Ranked variants of an antibody Fv against a Geotoga petraea protein

The starting design is an antibody Fv of 227 residues, modelled against a predicted nucleotidyltransferase from Geotoga petraea. All structures and binding outcomes here are computed rather than measured. Numbering runs sequentially along each chain.

Target sequence: MNKNIKNEIEKITNKIKDTENIKKIYLFGSYAYGNPNINSDIDLCIISDGNKRKIEIMNDIREKIGYSIDYPLDIIVYKPEEFIERANSKTSLENKISNNGVVIYEKRAS

Starting design: VH: QVQLQESGPGLVKPSQTLSLTCSFSGFSLSLSQSNFGWIRQPSGKGLEWLAHIEYRDYKGYNPSLKSRLTISKDTSKNQVSLKITSVTAADTAVYFCAHRPYQDRSSDYWGQGTLVTVSS VL: DIQMTQSTSSLSASVGDRVTITCRASQSIDDLLNWYQQKPGKAVKLLIYYTDKLASGVPSRFSGSGSGTDYTLTISSLQQEDFATYFCQQFDSSSLTFGQGTKLEIK

Folding the sequences together gives this model.
């Protein structure tokens, strides 16, 4: 993972990690396990156990990130139990994220 | 060459909705990974950011104006639009649209601006 | 909301002078700062991005510096075409804000 992408991911993580009851963030897609090109998105899978609807969580995360990013960003939000259940299917996107994604943030248990 | 052109009504009466359109040439919204924004400038005053829209339709709004603003894009017309509801004289300004390509912050493109006057 | 303050609203200088324009943020913005040039009746032009990086097509007499809350734009040898209004702009927060501008006038 090149230095510019690392710095971008760190910036994004620092803006959002303490919001929306985020438990875990995976990097997936071409920057995690593929061959990214100039048009590739940063793909993030965000696990949040907050009480809000997933679209509201998504919108609030986008607002926190704001205009500061230099890379196109795609975000998928899951509740923890939902992600685990979907990841049980061997052909699912969630299974691939769980097995091949890069954990860029995980909230520590106290 | 990337070019942006704002289009607006020129004159709007108080309490009406102001509608602005930014038309693009030199690139396609359907093929472009870019951010688009609206900025305004009252006569003799500074610049005020209003809103932006990202290529996956994620949006941001100036918090002080958020309840009155709607940004949208129409890829079939190659246009980005802004609506401002319930206008007053304080909304009289030159309105600019701007475009920033992802991964190229060194190039930032602005239109020439369009004057909108709110008057009875 | 991050407020950007340009303490000097107007500055007079002569061709050939070294000119410095300052900008202060109400909180640290981690170098996420642009400088813009505006001339009457013209589109706004990006000069400097990320505090110190020169935008495409901008002459090397323009430079930027700073960190944290304090930022500067420098013109090393002022040219006739440099008389304009200069704005700083932060892009760290979700609400993009500009300084109020510094008008550079011929002495």
């Amino acid at each position: 993972m090149n230095k510019n992408i690392k710095n971008e991911i760190e910036k994004i993580t620092n803006k959002i990690k303490d919001t929306e009851n985020i438990k875990k963030i995976y990097l997936f897609g071409s920057y995690a396990y593929g061959n990214p090109n100039i048009n590739s998105d940063i793909d993030l899978c965000i696990i949040s156990d907050g009480n809000k609807r997933k679209i509201e969580i998504m919108n609030d995360i986008r607002e926190k990130i704001g205009y500061s990013i230099d890379y196109p960003l795609d975000i998928i939000v899951y509740k923890p139990e939902e992600f685990i259940e979907r990841a049980n299917s061997k052909t699912s996107l969630e299974n691939k994220i769980s097995n091949n994604g890069v954990v860029i943030y995980e909230k520590r248990a106290s | 060459q990337v070019q942006l052109q704002e289009s607006g009504p020129g004159l709007v009466k108080p309490s009406q909705t102001l509608s602005l359109t930014c038309s693009f040439s030199g690139f396609s919204l359907s093929l472009s990974q870019s951010n688009f924004g609206w900025i305004r400038q009252p006569s003799g005053k500074g610049l005020e950011w209003l809103a932006h829209i990202e290529y996956r339709d994620y949006k941001g709004y100036n918090p002080s104006l958020k309840s009155r603003l709607t940004i949208s894009k129409d890829t079939s017309k190659n246009q980005v639009s802004l609506k401002i509801t319930s206008v007053t004289a304080a909304d009289t300004a030159v309105y600019f649209c701007a475009h920033r390509p992802y991964q190229d912050r060194s190039s930032d493109y602005w239109g020439q601006g369009t004057l909108v006057t709110v008057s009875s | 909301d991050i407020q950007m303050t340009q303490s000097t609203s107007s500055l007079s200088a002569s061709v050939g002078d070294r000119v410095t324009i300052t900008c202060r943020a109400s909180q640290s913005i981690d170098d996420l700062l642009n400088w813009y040039q505006q001339k009457p009746g013209k589109a706004v032009k990006l000069l400097i991005y990320y505090t110190d990086k020169l935008a495409s097509g901008v002459p090397s007499r323009f430079s930027g510096s700073g960190s944290g809350t304090d930022y500067t734009l420098t013109i090393s040898s002022l040219q006739q075409e440099d008389f304009a209004t200069y704005f700083c702009q932060q892009f760290d927060s979700s609400s993009l804000t500009f300084g109020q501008g510094t008008k550079l006038e011929i002495k």

The Fv sits mainly on the target loop from G66 to P72. Heavy-chain N35 and H52 and light-chain L96 surround target Y67. In CDR-H3, heavy-chain Y102 lies along target I69 to P72, while heavy-chain R100 and R105 hydrogen-bond to the loop's backbone and form salt bridges with target D70. Heavy-chain R56 pairs with target D41 and D74, and light-chain D92 with target K15.

What heavy-chain R105S produces is far weaker predicted binding. The arginine holds target D70 and the backbone of target Y67 and I69. Serine is probably too short to fill that space, and the variant cannot be placed reliably. The starting design remains the current lead.

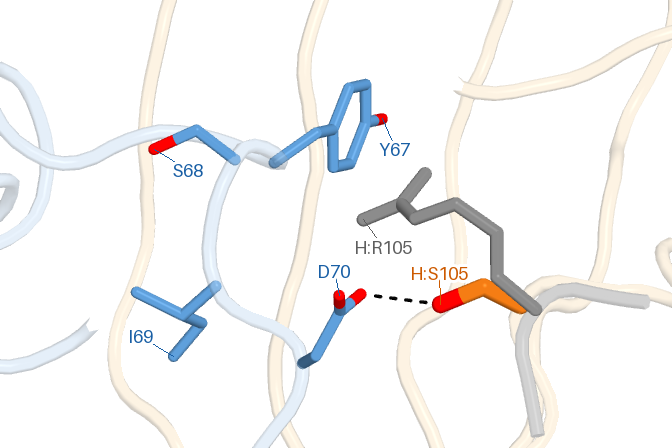
Heavy-chain R105S beside target Y67 to D70, with the old side chain gray, the new one orange and target residues blue. Throughout, dashed lines are the polar contacts of just the one model drawn; the description keeps to bonds found in a majority of the models.

Computed against the current lead, heavy-chain Q33Y + light-chain F91R is strongly negative for binding. In the lead, the glutamine meets target P72 and the backbone of target N39, and the phenylalanine rests on target S68. The variant has no dependable pose, so the loss cannot be traced to either edit.

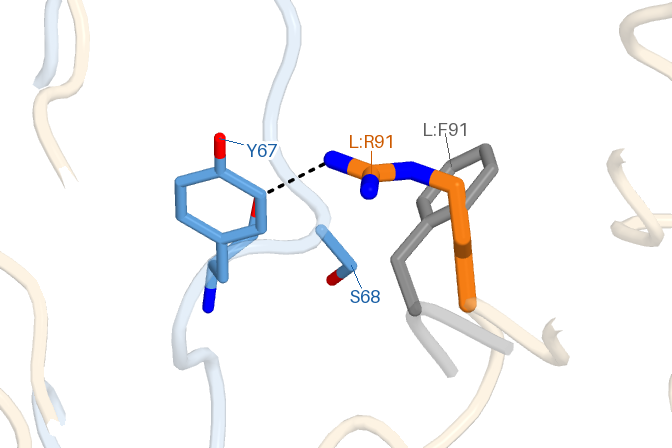
Light-chain F91R beside target Y67 and S68.

Relative to the current lead, heavy-chain E54Y + light-chain Y50W makes a poorer predicted binder. Heavy-chain 54 trades a salt bridge with target R62 for packing against target Y67. Light-chain 50 gives up its hydrogen bond to target D70 and leans on target K11. Light-chain D30 gains a salt bridge to that lysine, but the lost polar contacts may outweigh it.

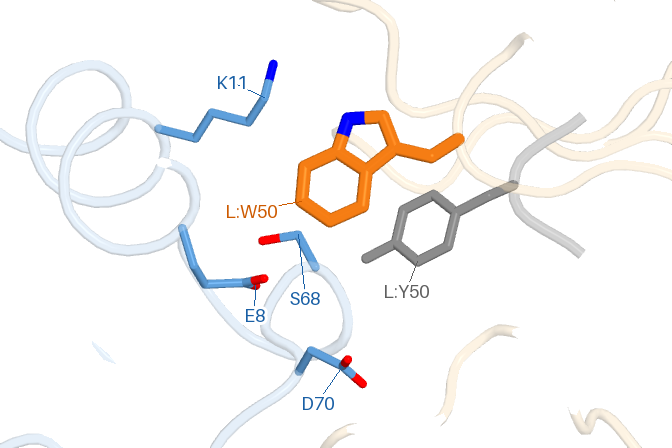
Light-chain Y50W with target E8, K11, S68 and D70.

Heavy-chain R100T+Y102G produces much weaker modelled binding. Threonine lacks the charge that pairs with target D70, and glycine removes the ring covering target I69 to P72. No trustworthy pose emerges, plausibly because CDR-H3 loses charge and packing surface together.

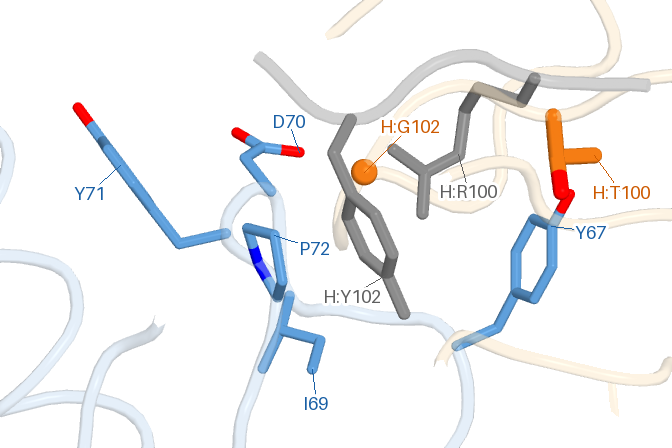
Heavy-chain R100T+Y102G laid onto the earlier design's pose, with target Y67 and I69 to P72.

For heavy-chain Q33Y + light-chain Y50K versus the current lead, the computed outcome is about flat. The new tyrosine rests against target N39 without the glutamine's hydrogen bond, and the lysine replaces a hydrogen bond to target D70 with a salt bridge. These may be even trades, or they may offset each other. Neither edit is kept.

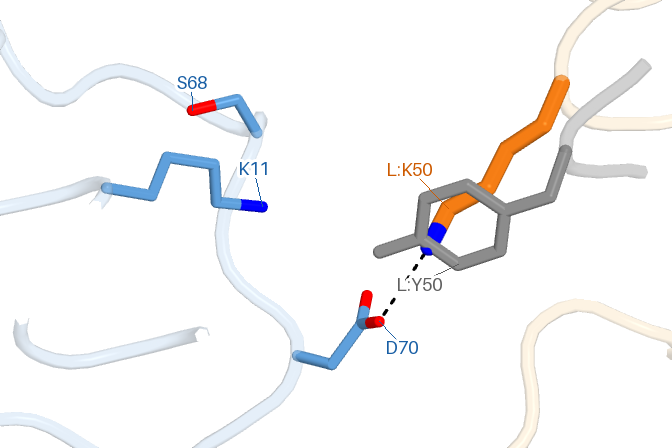
Light-chain Y50K with target K11, S68 and D70.

Relative to the current lead, heavy-chain Y102H + light-chain Y50L makes a far poorer predicted binder. Histidine offers target I69 to P72 a smaller, more polar ring, and leucine cannot hydrogen-bond to target D70 as the tyrosine hydroxyl does. Either could matter, but the variant's placement is too uncertain to tell.

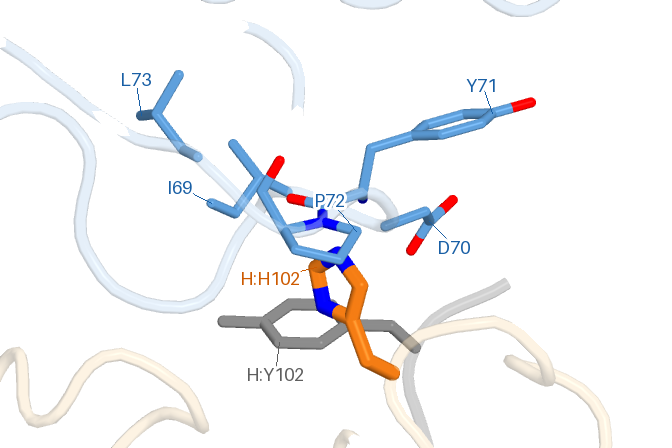
Heavy-chain Y102H laid onto the earlier design's pose, with target I69 to L73.

What heavy-chain N35I+R56K produces is tighter predicted binding. The partners stay the same: isoleucine lies against target Y67, and lysine keeps the salt bridges to target D41 and D74. A nonpolar neighbour may suit the tyrosine ring better than an amide does, though the contacts do not show which edit helps. This variant becomes the current lead.

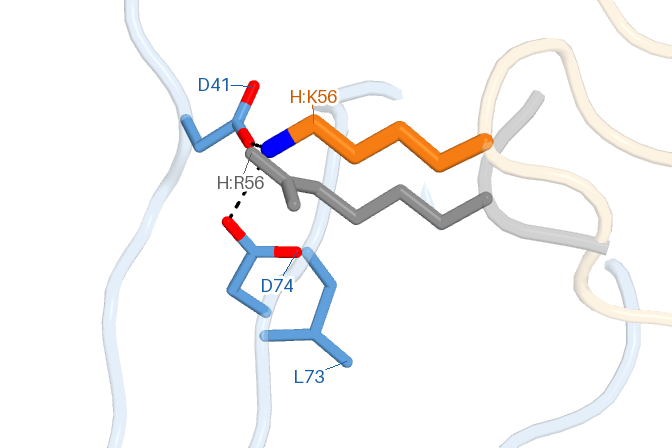
Heavy-chain R56K with target D41, L73 and D74.

Computed against this new lead, heavy-chain I35D is negative for binding. Aspartate still reaches target Y67, but heavy-chain Y58 loses target M58 and heavy-chain Y102 loses target I69. Burying a carboxylate beside an aromatic ring is probably costly, which fits a nonpolar preference here. Isoleucine stays.

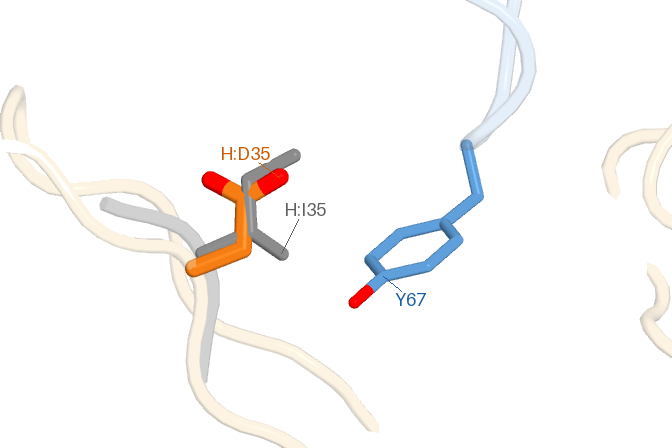
Heavy-chain I35D beside target Y67.

Applied to the current lead, heavy-chain R105S makes a poorer predicted binder. Serine only grazes target D70, losing the salt bridge and the hydrogen bonds to the loop's backbone, and light-chain Y50 also stops packing against that aspartate. The penalty is milder than in the starting design, perhaps because the rest of the interface now holds better.

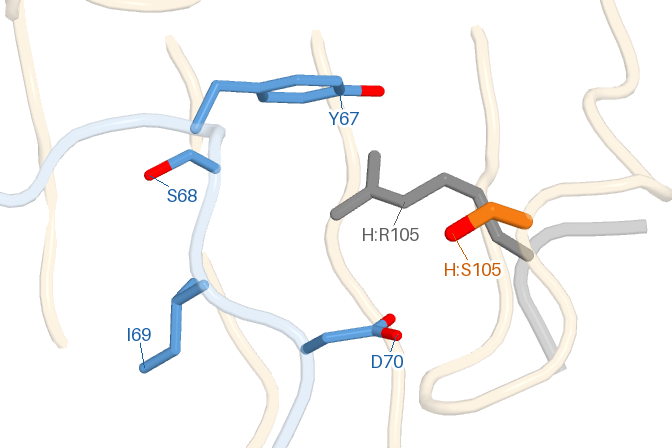
Heavy-chain R105S with target Y67, S68, I69 and D70.

Heavy-chain Y102S + light-chain L96H produces far weaker predicted binding. The first edit strips the ring from target I69 to P72, and the second puts a polar group where leucine meets target Y67. Both plausibly erode nonpolar packing, and the variant has no reliable placement.

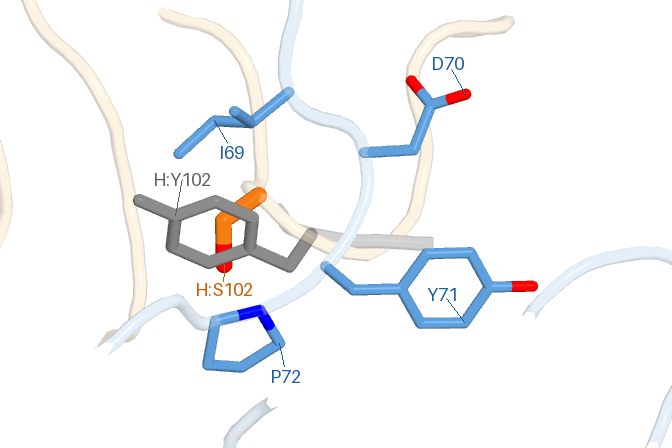
Heavy-chain Y102S beside target I69 to P72.

The computed outcome of heavy-chain H52L+Y55E against the current lead is negative for binding. Leucine maintains the histidine's contact with target Y67. Glutamate, however, loses the tyrosine's packing on target P72 and its hydrogen bond to target D41, and brings a negative charge close to that aspartate. Repulsion is the likely cause, though the edits are not separated.

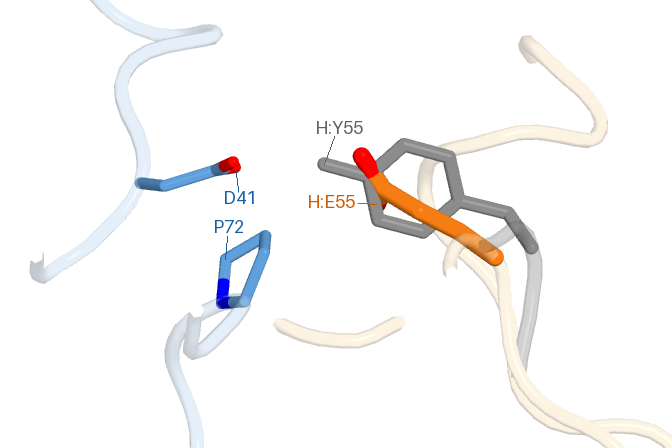
Heavy-chain Y55E with target D41 and P72.

Relative to the current lead, heavy-chain Y102R makes a much poorer modelled binder. Replacing the ring along target I69 to P72 is enough, with no other edit, to leave the pose unresolved. A positive charge might seem suited to target D70, but this stretch appears to need tyrosine's broad, flat surface.

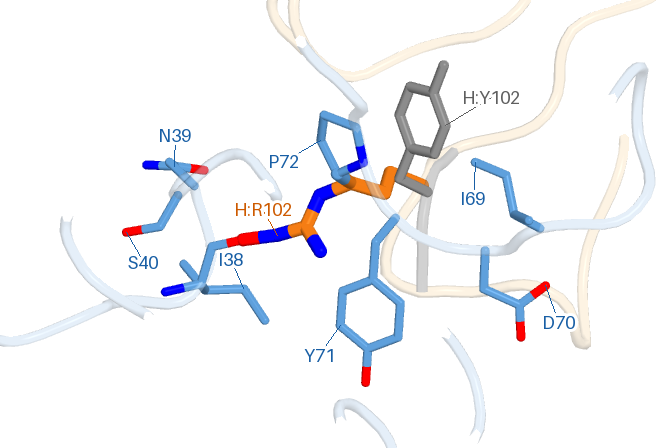
Heavy-chain Y102R with target I38 to S40 and I69 to P72.

What heavy-chain E54Q+Y58R produces is far weaker predicted binding. The glutamate has no steady partner in the current lead, and glutamine only brushes target Y67. At heavy-chain 58, tyrosine lies against target M58 and R62. Arginine gains a salt bridge to target D74 and a hydrogen bond to the backbone of target L73, but leaves the methionine and crowds the like charge of target R62. Heavy-chain I35 also loses target Y67. The new bonds apparently cannot repay the repulsion and lost packing.

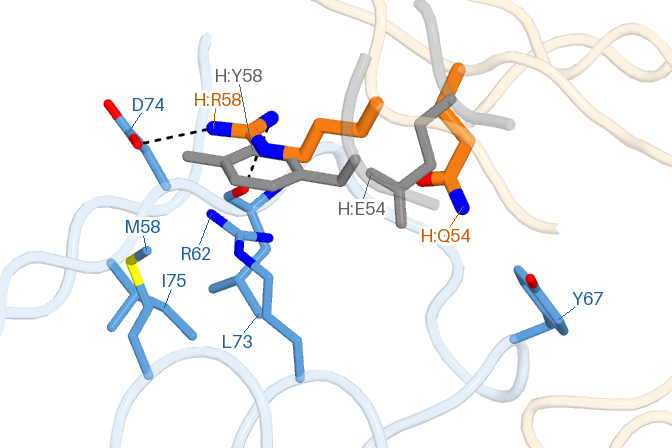
Heavy-chain E54Q+Y58R with target M58, R62, Y67 and L73 to I75.

Computed against the current lead, heavy-chain Q33R+S106P is strongly negative for binding. The glutamine packs against target N39 and hydrogen-bonds to its backbone, while the serine has no lasting target contact. Proline could distort CDR-H3, or arginine could fit badly; without a credible pose, the cause stays open.

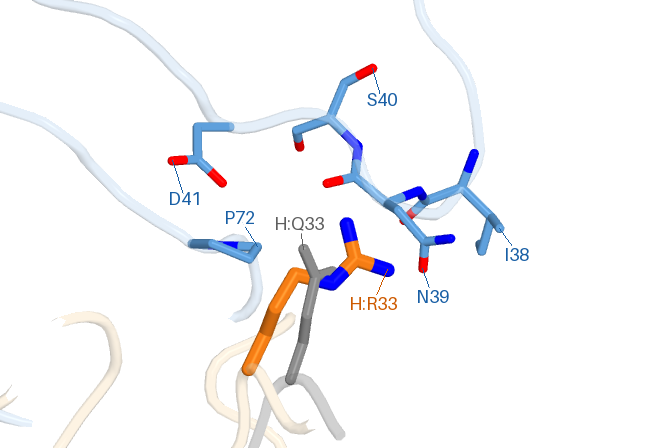
Heavy-chain Q33R laid onto the earlier design's pose, with target I38 to D41 and P72.

Relative to the current lead, heavy-chain E54D + light-chain F91R makes a poorer predicted binder. Neither acid at heavy-chain 54 engages the target steadily. The new arginine keeps the phenylalanine's contact with target S68 and adds a salt bridge to target D70, but heavy-chain R105 loses its hydrogen bonds to the backbone of target Y67 and I69. The arginines may be competing around one aspartate.

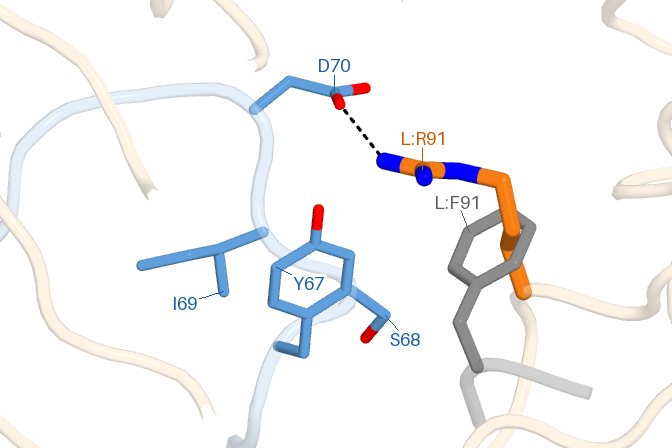
Light-chain F91R beside target Y67 to D70.

Heavy-chain G60Y + light-chain L32N produces tighter predicted binding. Tyrosine just reaches target R62 and E63, where glycine offers nothing, while light-chain 32 leaves target K11 and skims target S68. Hydrogen bonds appear from light-chain Y50 to the backbone of target S68 and from light-chain S94 to target E63. The edited residues touch so lightly that the benefit may be indirect. Both edits pass into the current lead.

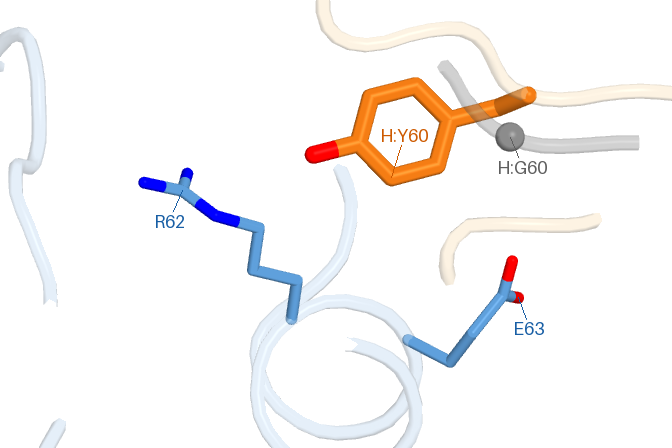
Heavy-chain G60Y beside target R62 and E63.

For heavy-chain H52W + light-chain N32L versus the current lead, the computed outcome is positive for binding. Tryptophan extends the histidine's contact with target Y67 to target G66, and the restored leucine grazes target K15 in place of target S68. Heavy-chain Q103 shifts a hydrogen bond from target I38 to target Y71, and heavy-chain Q33 lets go of target N39. Broader cover of the loop is a plausible reason, although tryptophan is not tested alone. Both edits carry forward.

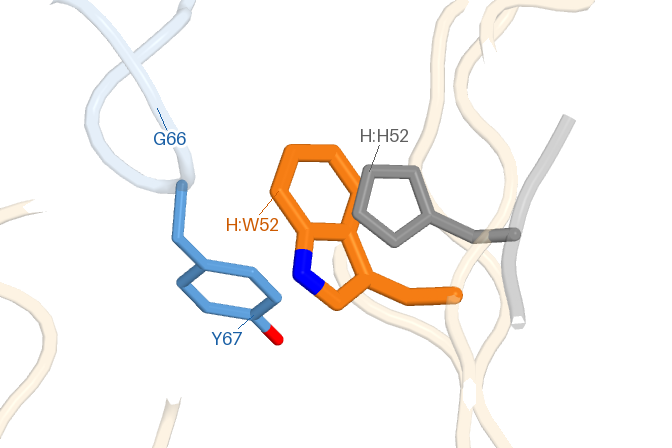
Heavy-chain H52W beside target G66 and Y67.

Relative to the current lead, heavy-chain R105F makes a better predicted binder. In that lead, the arginine contacts target S68 and pairs with target D70, but also sits near the positive charge of target K11. Phenylalanine settles against target Y67, and heavy-chain W52 gains contact with target I69. Added packing and relief of repulsion probably outweigh the lost salt bridge. Serine also removes the charge yet fares worse in earlier leads, which suggests that the position needs bulk. The edit is kept.

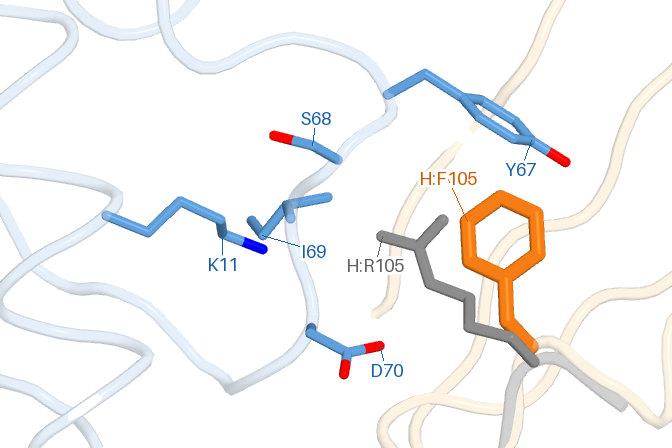
Heavy-chain R105F with target K11 and Y67 to D70.

The best design overall carries heavy-chain N35I+H52W+R56K+G60Y+R105F with the starting light chain. Its predicted binding is far better than the start's, and its interface is modelled with confidence.

Final design: VH: QVQLQESGPGLVKPSQTLSLTCSFSGFSLSLSQSIFGWIRQPSGKGLEWLAWIEYKDYKYYNPSLKSRLTISKDTSKNQVSLKITSVTAADTAVYFCAHRPYQDFSSDYWGQGTLVTVSS VL: DIQMTQSTSSLSASVGDRVTITCRASQSIDDLLNWYQQKPGKAVKLLIYYTDKLASGVPSRFSGSGSGTDYTLTISSLQQEDFATYFCQQFDSSSLTFGQGTKLEIK

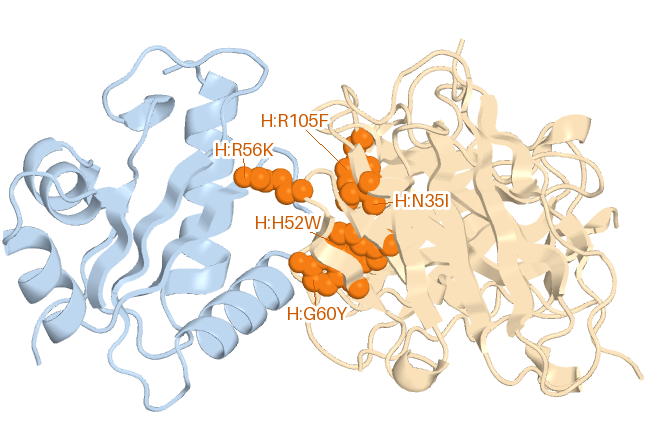
The whole final complex, with the target pale blue, the binder pale orange and side chains that differ from the start as orange spheres.

The predictions favor a binder that encloses target Y67 in nonpolar and aromatic side chains: heavy-chain I35, W52 and F105 with light-chain F91 and L96. Along the rest of that loop, they favor tyrosine at heavy-chain 102, where every variant with a replacement fares far worse. Beside it, heavy-chain R100 supplies the charge for target D70 and hydrogen bonds to the loop's backbone, and heavy-chain Q103 bonds to target Y71.

Around this core, the favored design has tyrosines at heavy-chain 55, against target P72, and at heavy-chain 58 and 60, against the helix bearing target M58, R62 and E63. It meets target D41 with a positive residue at heavy-chain 56, and target K15 with an acid at light-chain 92. The predictions disfavor a small residue at heavy-chain 105 and an acid at heavy-chain 35. Paired edits also argue, less directly, against an acid facing target D41, or arginine at heavy-chain 58 or light-chain 91, even where it gains a salt bridge.